A minibinder against a Bacteroidota response regulator

The starting design is a 74-residue helical minibinder, and its target is a two-component system response regulator from Bacteroidota. All structures and binding effects described here are inferred by computation, not observed in experiments.

Target sequence: MNKIKCIIVDDEPLAQDVISDYIERLDFLAEVGRFDDALSAIKFLNNESVDLIFLDIQMPMLDGINFLKALSHPPTVIFTTAHRHYAVDGFELNAVDYLVKPIPFYRFVQAIEKIKERTNTTTQIIEDTNAAFFKVENKKIKVHYIDILFIESLKDYIKVVLKDRSFVTYQTLSGVLALLPDTHFVQIHKSFVINYQYVNAIEGNMLTIEEHSIPIGRSYRENAMKKIYLTGKKGWR

Starting design: SFLEDLIEELEESGTDNEAGILYLKILDRWVKKGKLKNPKHAKEQSKWAKMNYEQGNLTKKQYKQILKYIEEQQ

The two are predicted to dock like this:
């Protein structure tokens, strides 16, 4: 009975069918509407309780950003798009995720886990959202965030370094950073994202995590130090 | 049928291809409902076939077979 009420706003029926099928696979989601234009969606939102919108940012007549600005109290938003290279400032509207068509199911699940984390943070969902799934060869492995020391970019792949092992997966550094809680992770170099809870030392432009010495990029230094020193409430002194 | 055989082939390959398989299942449903008689719907299905091919979910041979199949359903 406590299902997340979803609507789909997309002028492509096939895109709606894909998202609807994924919603049906997850029994805690309920599709309560589909709309092929912004006006119909706004009218529904003014009269009905909705928790989540899947919104195509490339709809005719009203781009997704302008549609959201028309809402007084927008529900949580996941954007969808066909365009890999489209730059979107939609996160200023409380967007949770950004899905590129054709949407793989694992990406849909990842986006939904972010919604559950926001709406129900103190229950067993916290255990389910304290980890991410990474595709390694032909299987998906669950990795808890607390176990990640740092992540290194290797061109088209990333190397995820844990306390006792490492693995390589097809993913971008910016893509994986978007999945990680920013209360624990920060990019310190064009090629490195670290878990700043494990920082042992900082000397010059080098940072040490356990046995690993990791360079700090000049353009990343100010934000990295702010996250490590100022946002940490553990009294770095 | 062509789509059912192709779906089964992809499911049995052991490759993680959920997006491609879902696309083909939706195409099959639209064909069975006669929706491809509408040229706009046929064009949309062709666009999604191309996107799936570009993502590596379909081989070039499969992509061309699907385009021909969509044309035959109009």
């Amino acid at each position: 009975m406590n299902k997340i009420k979803c609507i789909i706003v997309d002028d492509e029926p096939l895109a709606q069918d894909v998202i609807s099928d994924y919603i049906e696979r997850l029994d805690f989601l309920a599709e309560v509407g589909r709309f092929d234009d912004a006006l119909s969606a706004i009218k529904f939102l003014n009269n009905e309780s909705v928790d989540l919108i899947f919104l195509d940012i490339q709809m005719p007549m009203l781009d997704g950003i302008n549609f959201l600005k028309a809402l007084s109290h927008p529900p949580t938003v996941i954007f969808t798009t066909a365009h890999r290279h489209y730059a979107v400032d939609g996160f200023e509207l409380n967007a949770v995720d950004y899905l590129v068509k054709p949407i793989p199911f694992y990406r849909f699940v990842q986006a939904i886990e972010k919604i559950k984390e926001r709406t129900n943070t103190t229950t067993q969902i916290i255990e389910d959202t304290n980890a991410a799934f990474f595709k390694v060869e032909n299987k998906k492995i669950k990795v808890h965030y607390i176990d990640i020391l740092f992540i290194e970019s290797l061109k088209d792949y990333i190397k995820v370094v844990l306390k006792d092992r490492s693995f390589v997966t097809y993913q971008t550094l910016s893509g994986v950073l978007a999945l990680l809680p920013d209360t624990h992770f920060v990019q310190i170099h064009k090629s490195f994202v670290i878990n700043y809870q494990y920082v042992n030392a900082i000397e010059g432009n080098m940072l040490t995590i356990e046995e690993h010495s990791i360079p700090i990029g000049r353009s990343y230094r100010e934000n990295a130090m702010k996250k490590i020193y100022l946002t940490g409430k553990k009294g770095w002194r | 049928s062509f789509l059912e055989d192709l779906i089964e082939e992809l499911e049995e390959s052991g490759t993680d291809n959920e997006a491609g398989i879902l696309y083909l299942k939706i195409l099959d449903r639209w064909v069975k409902k006669g929706k491809l008689k509408n040229p706009k719907h046929a064009k949309e299905q062709s666009k999604w076939a191309k996107m799936n091919y570009e993502q590596g979910n379909l081989t070039k041979k499969q992509y061309k077979q699907i385009l021909k199949y969509i044309e035959e359903q109009q």

The binder sits on the target mainly through its second and third helices. Helix 2 lies against the target helix bearing Leu14, Asp17, Val18 and Asp21, while helix 3 reaches from the target's Glu12 across Leu14 to the loop at Lys101 and Pro102. Each design is made from, and compared with, the best one so far, called the reference. Substitutions always refer to the binder.

The first design combines Glu44Asp and Trp48Phe, both in helix 3. Glu44 hydrogen-bonds to the backbone of target Leu14 but lies near the like charge of target Glu12, and Trp48 rests on the target's Leu14, Ala15, Val18, Lys101 and Pro102. With this pair included, the binder is predicted to underperform the reference by a wide margin. No reliable pose emerges, so there are no new contacts to inspect. Phenylalanine may be too small to span the patch, and aspartate keeps the charge while shortening the reach.

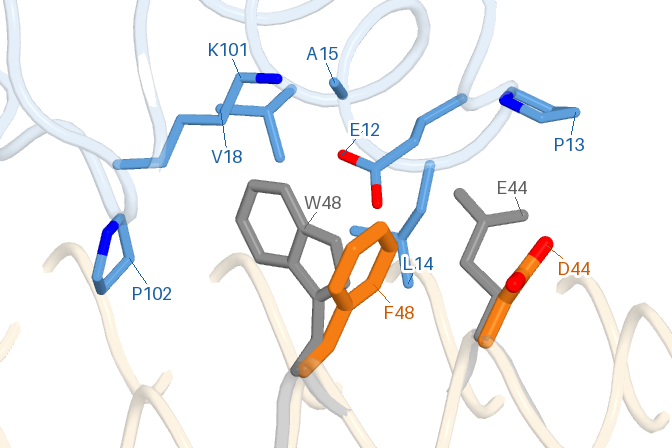
Trp48Phe and Glu44Asp are overlaid on the earlier pose near target Glu12, Leu14 and Pro102, with old side chains gray, new ones orange and target residues blue. Only one of the repeated predictions is pictured each time, with dashes for its possible hydrogen bonds; a bond that most other predictions lack is treated as absent in the text.

Next come Glu18Met and Met51Phe. Glu18, in a loop, touches target Phe105, and Met51 in helix 3 lies on target Lys101 and Pro102. Relative to the reference, the substitutions greatly weaken the predicted association, leaving the binder without a dependable placement. A rigid ring may fit that target loop less well than flexible methionine, though either change could be responsible.

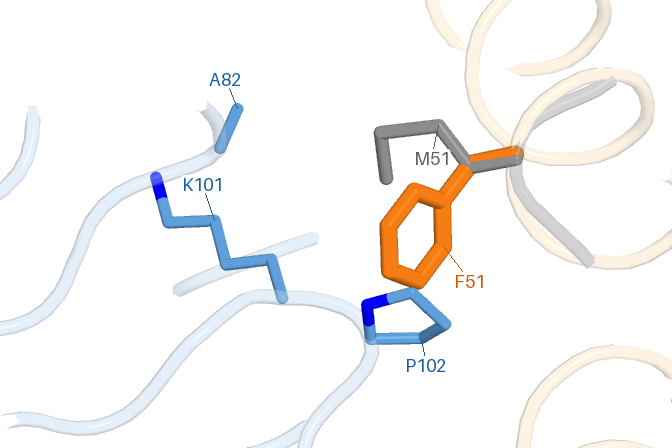
Met51Phe is overlaid on the earlier pose beside target Ala82, Lys101 and Pro102.

Another design carries Leu22Lys, Trp30Tyr, Glu44Asp and Lys61Glu. In helix 2, Leu22 contacts the target's Val18, Asp21 and Tyr22, while Trp30 covers target Pro13 and Leu14 and hydrogen-bonds to target Asp17. Glu44 sits by target Glu12 and Leu14, and Lys61 in helix 4 has no lasting contact. Given these changes, the variant is expected to fall far short of the reference. Its pose is uncertain. Lysine may be repelled by the nearby target Arg25, but no single cause can be identified.

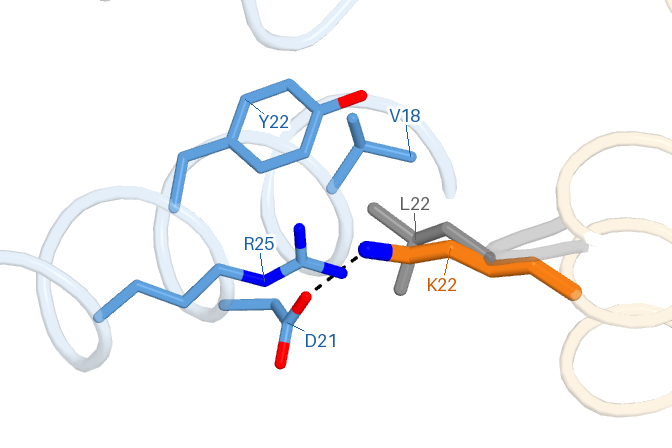
Leu22Lys is shown with target Val18, Asp21, Tyr22 and Arg25.

Ile26Lys and Lys47Tyr replace a helix 2 residue lying on target Asp17 and Val18 and a helix 3 residue that forms a salt bridge with target Glu12. By the model's reckoning, this variant is a much weaker binder than the reference, and no trustworthy complex forms. Tyrosine cannot keep the salt bridge, and lysine brings a charge to a partly nonpolar spot, so both are plausible costs.

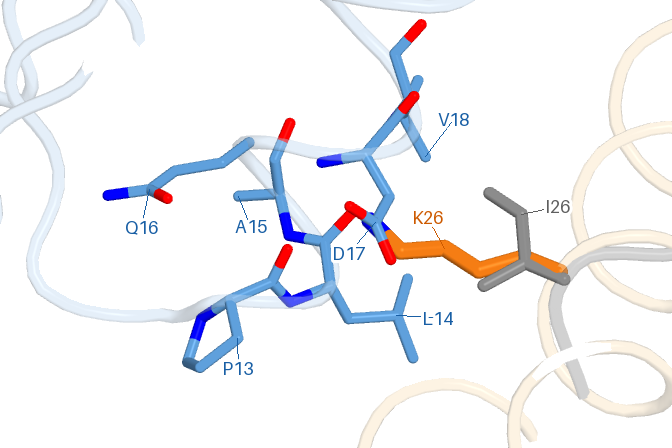
Ile26Lys is overlaid on the earlier pose near target Leu14, Asp17 and Val18.

Glu18Gln and Met51Gln return to the residues touching target Phe105 and the target's Lys101 and Pro102, respectively. The binder carrying both greatly underperforms the reference in predicted binding and finds no convincing pose. Glutamine is about as long as methionine but polar, which may suit the proline ring poorly. Its effect cannot be separated from that at position 18.

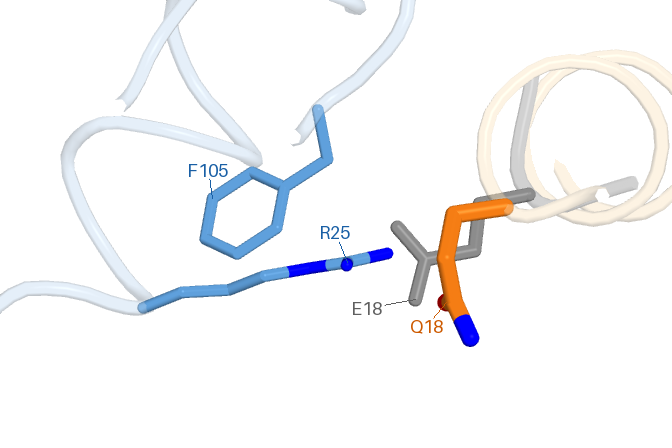
Glu18Gln is shown beside target Arg25 and Phe105.

Now take Tyr23Thr with Gln55Asp. Tyr23 in helix 2 leans on target Leu14, and Gln55 in helix 3 hydrogen-bonds to target Arg84 and touches target Pro102. The computed result is weaker binding. Asp55 makes a salt bridge with target Arg84 but leaves Pro102, and Thr23 only grazes target Val18. The binder's Ala19 and Ile26 gain contact with target Pro102 and Leu14, respectively, while its Gln45 loses Leu14. An exposed salt bridge apparently does not repay the lost packing.

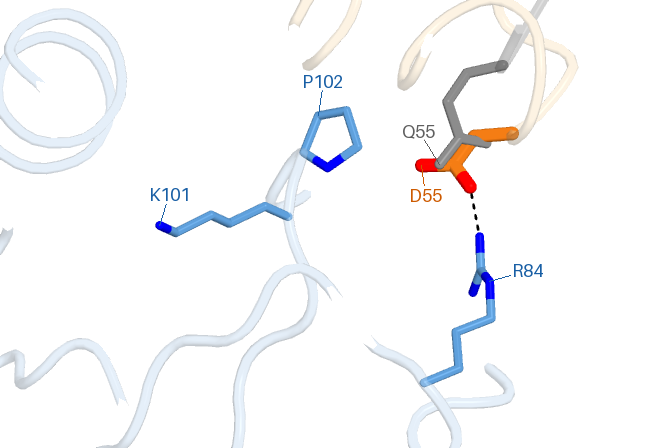
Gln55Asp is shown with target Arg84, Lys101 and Pro102.

Glu18Ile and Trp48Tyr alter the loop contact with target Phe105 and the large ring between target Leu14 and Pro102. As long as both are included, the binder is expected to trail the reference badly. The model cannot place it with confidence. This echoes the phenylalanine design and suggests that position 48 needs the full indole ring, although neither replacement is tested alone.

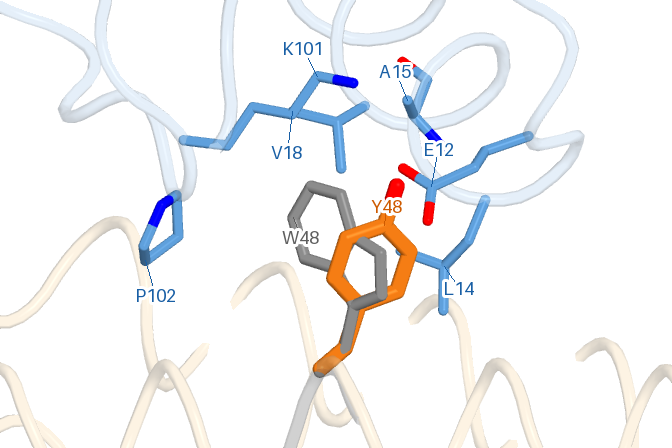
Trp48Tyr is overlaid on the earlier pose among target Leu14, Ala15, Val18, Lys101 and Pro102.

Glu18Arg and Ala19Gly change neighbors. Glu18 meets target Phe105, and Ala19 in helix 2 brushes the target's Tyr22, Ile103 and Pro104. Relative to the reference, the pair sharply weakens the modelled association, and the pose is unresolved. Glycine may loosen the helix, and arginine may be unwelcome near target Arg25.

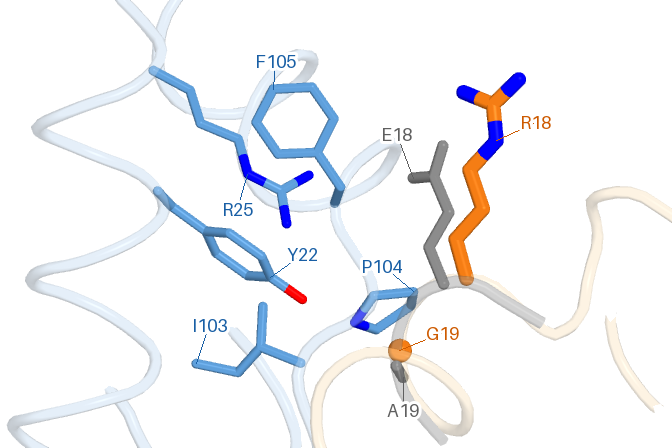
Glu18Arg and Ala19Gly are shown near target Tyr22, Arg25, Pro104 and Phe105.

Leu22Phe and Tyr23Asn also change neighbors, the first lying on target Val18, Asp21 and Tyr22 and the second on target Leu14. Given this pair, the variant is expected to bind far less well than the reference. No credible pose results. Phenylalanine could crowd the target helix, while asparagine, like threonine before it, removes an aromatic cover from target Leu14.

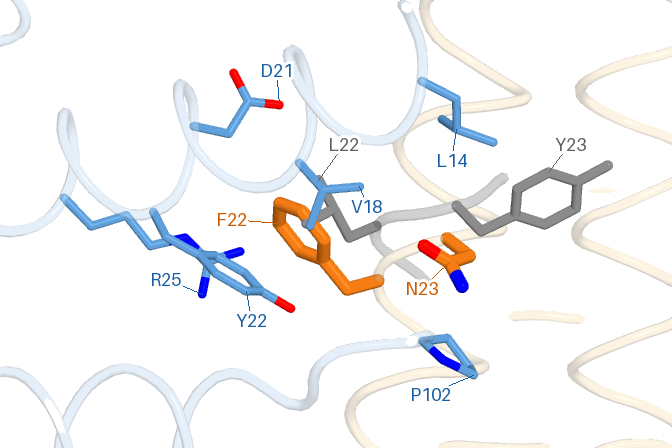
Leu22Phe and Tyr23Asn are shown with target Leu14, Val18, Asp21 and Tyr22.

The following design combines Glu18Asn, Leu22Glu, Ile26Val and Gln45Tyr. On the target, Glu18 touches Phe105, Leu22 touches Val18, Asp21 and Tyr22, Ile26 touches Asp17 and Val18, and Gln45 in helix 3 touches Leu14. By the model's reckoning, this variant is a stronger binder, and it becomes the reference with all four substitutions.

Glu22 keeps the leucine's contacts and adds a salt bridge with target Arg25, though it lies near the like charge of target Asp21. Val26 and Tyr45 keep their predecessors' partners, and Asn18 makes no steady contact. The binder's Asn17 now reaches target Tyr106 and its Ala19 settles on target Pro102 and Pro104, while its Trp48 loses target Val18. The salt bridge is an appealing explanation, since lysine and phenylalanine could not form it, but the credit belongs to the group.

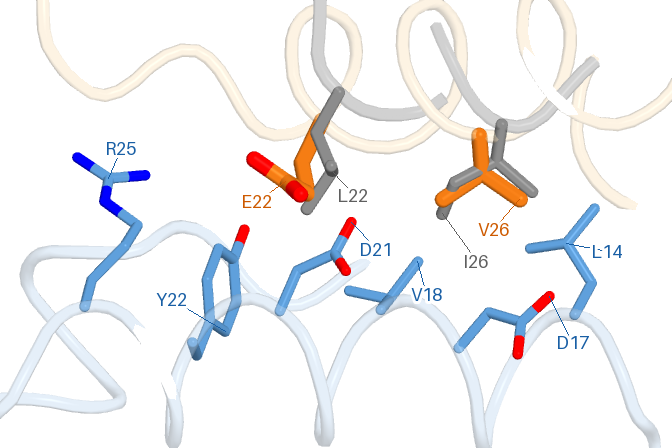
Leu22Glu and Ile26Val are shown against target Asp17, Val18, Asp21, Tyr22 and Arg25.

On this new reference come Glu44Asn and Gln65Gly. Glu44 still bonds to the backbone of target Leu14 beside target Glu12, and Gln65 in helix 4 has no regular target contact. The binder carrying the pair is predicted to underperform the reference severely, with no settled pose. Glycine within a helix could destabilize the fold even away from the interface, but this design alone cannot clear the asparagine.

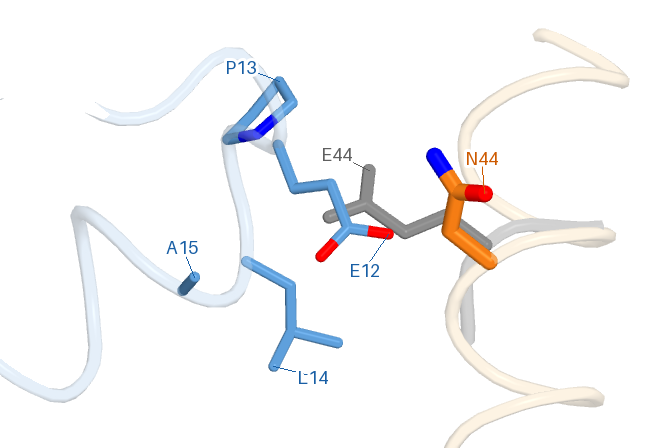
Glu44Asn is overlaid on the earlier pose beside target Glu12, Pro13, Leu14 and Ala15.

Glu44Asn is then paired with Tyr45Ser, again replacing the acid near target Glu12 and now also a ring resting on target Leu14. The computed result is tighter binding, and both substitutions pass into the reference. Asn44 hydrogen-bonds to target Glu12, touches target Pro13 and keeps the backbone bond to target Leu14, which Ser45 scarcely reaches. The pose shifts, drawing the binder's Glu22 away from target Val18 and Asp21. Relief of charge repulsion at both sites is a likely benefit. The previous result may therefore reflect Gly65, or Asn44 may need a small neighbor.

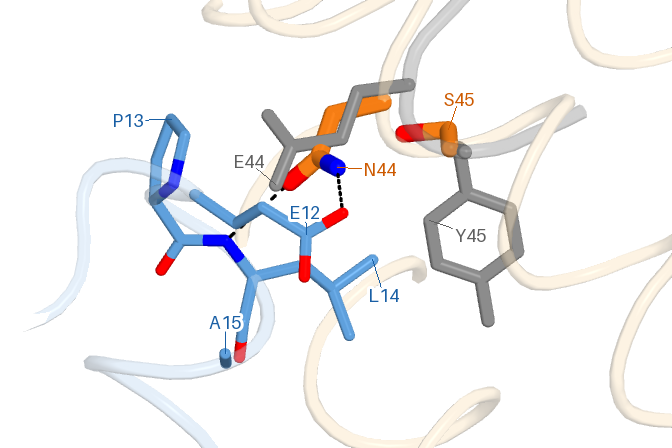
Glu44Asn and Tyr45Ser are shown with target Glu12, Pro13, Leu14 and Ala15.

Ala19Gly and Arg29Gln both fall in helix 2, where Ala19 now rests on target Pro102 and Pro104 and Arg29 forms a salt bridge with target Asp21. With these included, the binder is predicted to lag far behind the reference, and its position becomes uncertain. Losing the methyl group, the charge pair or both could explain this.

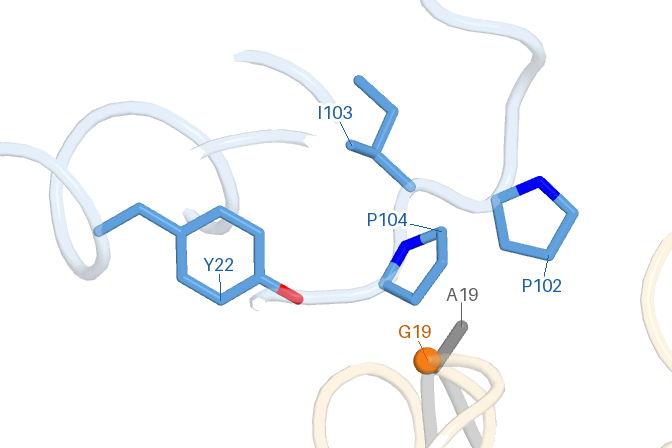
Ala19Gly is shown beside target Tyr22, Pro102, Ile103 and Pro104.

Ala19Ser and Lys40Pro replace that same alanine on the target prolines and a helix 3 lysine that lightly touches target Asp11 and Pro13. Relative to the reference, they greatly weaken the predicted association, and no reliable pose is found. A hydroxyl may be a poor match for the proline rings, and Pro40 may distort its helix.

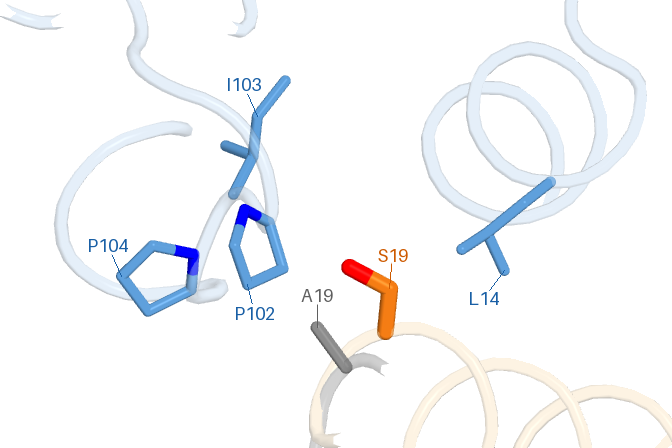
Ala19Ser is shown near target Leu14, Pro102, Ile103 and Pro104.

Trp30Tyr and His41Tyr act around target Pro13, which both old residues touch, His41 from helix 3. Trp30 also contacts target Leu14 and hydrogen-bonds to target Asp17. Given this pair, the variant is expected to surpass the reference, and both substitutions are kept. Tyr30 retains the bond to target Asp17, packs against it and Leu14, and adds hydrogen bonds to the target backbone at Pro13 and Leu14. Tyr41 stays on target Pro13. The binder's Val26 gains target Leu14, while its Met51 loses target Pro102. The backbone bonds may account for the gain, though Tyr41 could contribute. Tyr30 also appeared in the Leu22Lys design, whose poor showing may thus stem from its other changes.

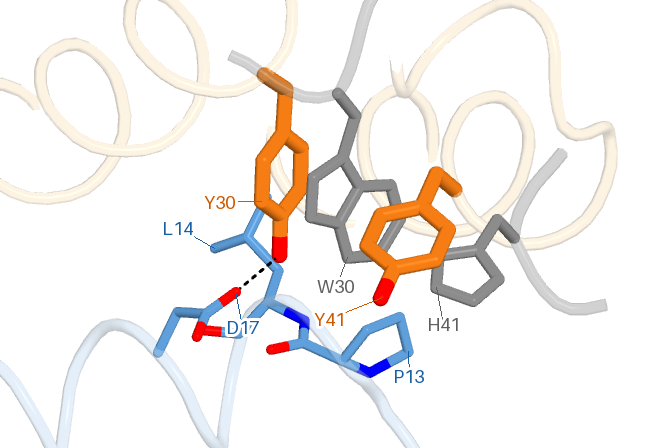
Trp30Tyr and His41Tyr are shown with target Pro13, Leu14 and Asp17.

This design is the best overall, with a confidently modelled interface and predicted binding far stronger than at the start. It carries Glu18Asn, Leu22Glu, Ile26Val, Trp30Tyr, His41Tyr, Glu44Asn and Gln45Ser.

Final design: SFLEDLIEELEESGTDNNAGIEYLKVLDRYVKKGKLKNPKYAKNSSKWAKMNYEQGNLTKKQYKQILKYIEEQQ

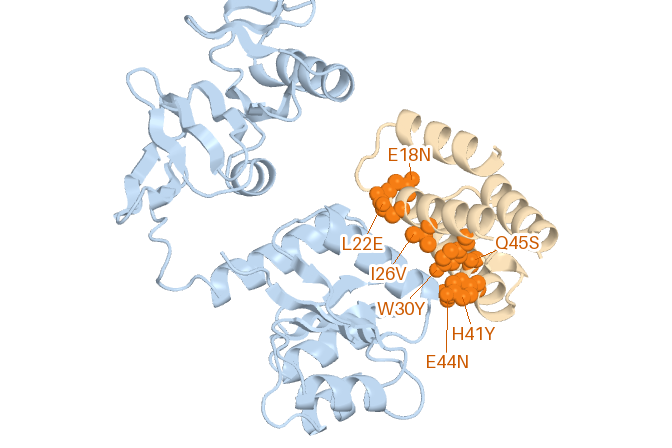
The whole final complex has the target in pale blue, the binder in pale orange and the side chains that differ from the start as orange spheres.

For this target, the predictions favor nonpolar cover over its Leu14 and its loop from Lys101 to Pro104. The binder supplies this with tryptophan at 48, tyrosine at 23, valine at 26, alanine at 19 and methionine at 51. Around that core they favor matched charges, with the binder's Glu22, Arg29, Lys40 and Lys47 meeting the target's Arg25, Asp21, Asp36 and Glu12, respectively. Near target Pro13 they favor neutral hydrogen-bonding side chains at 30 and 44, tyrosine and asparagine, with an aromatic ring at 41.

The predictions disfavor smaller side chains at 23 and 48, aspartate at 44, removal of the salt bridges, and glycine or proline in the helices. Since every design changes several residues at once, these preferences are inferred from combinations and are less certain for any single position.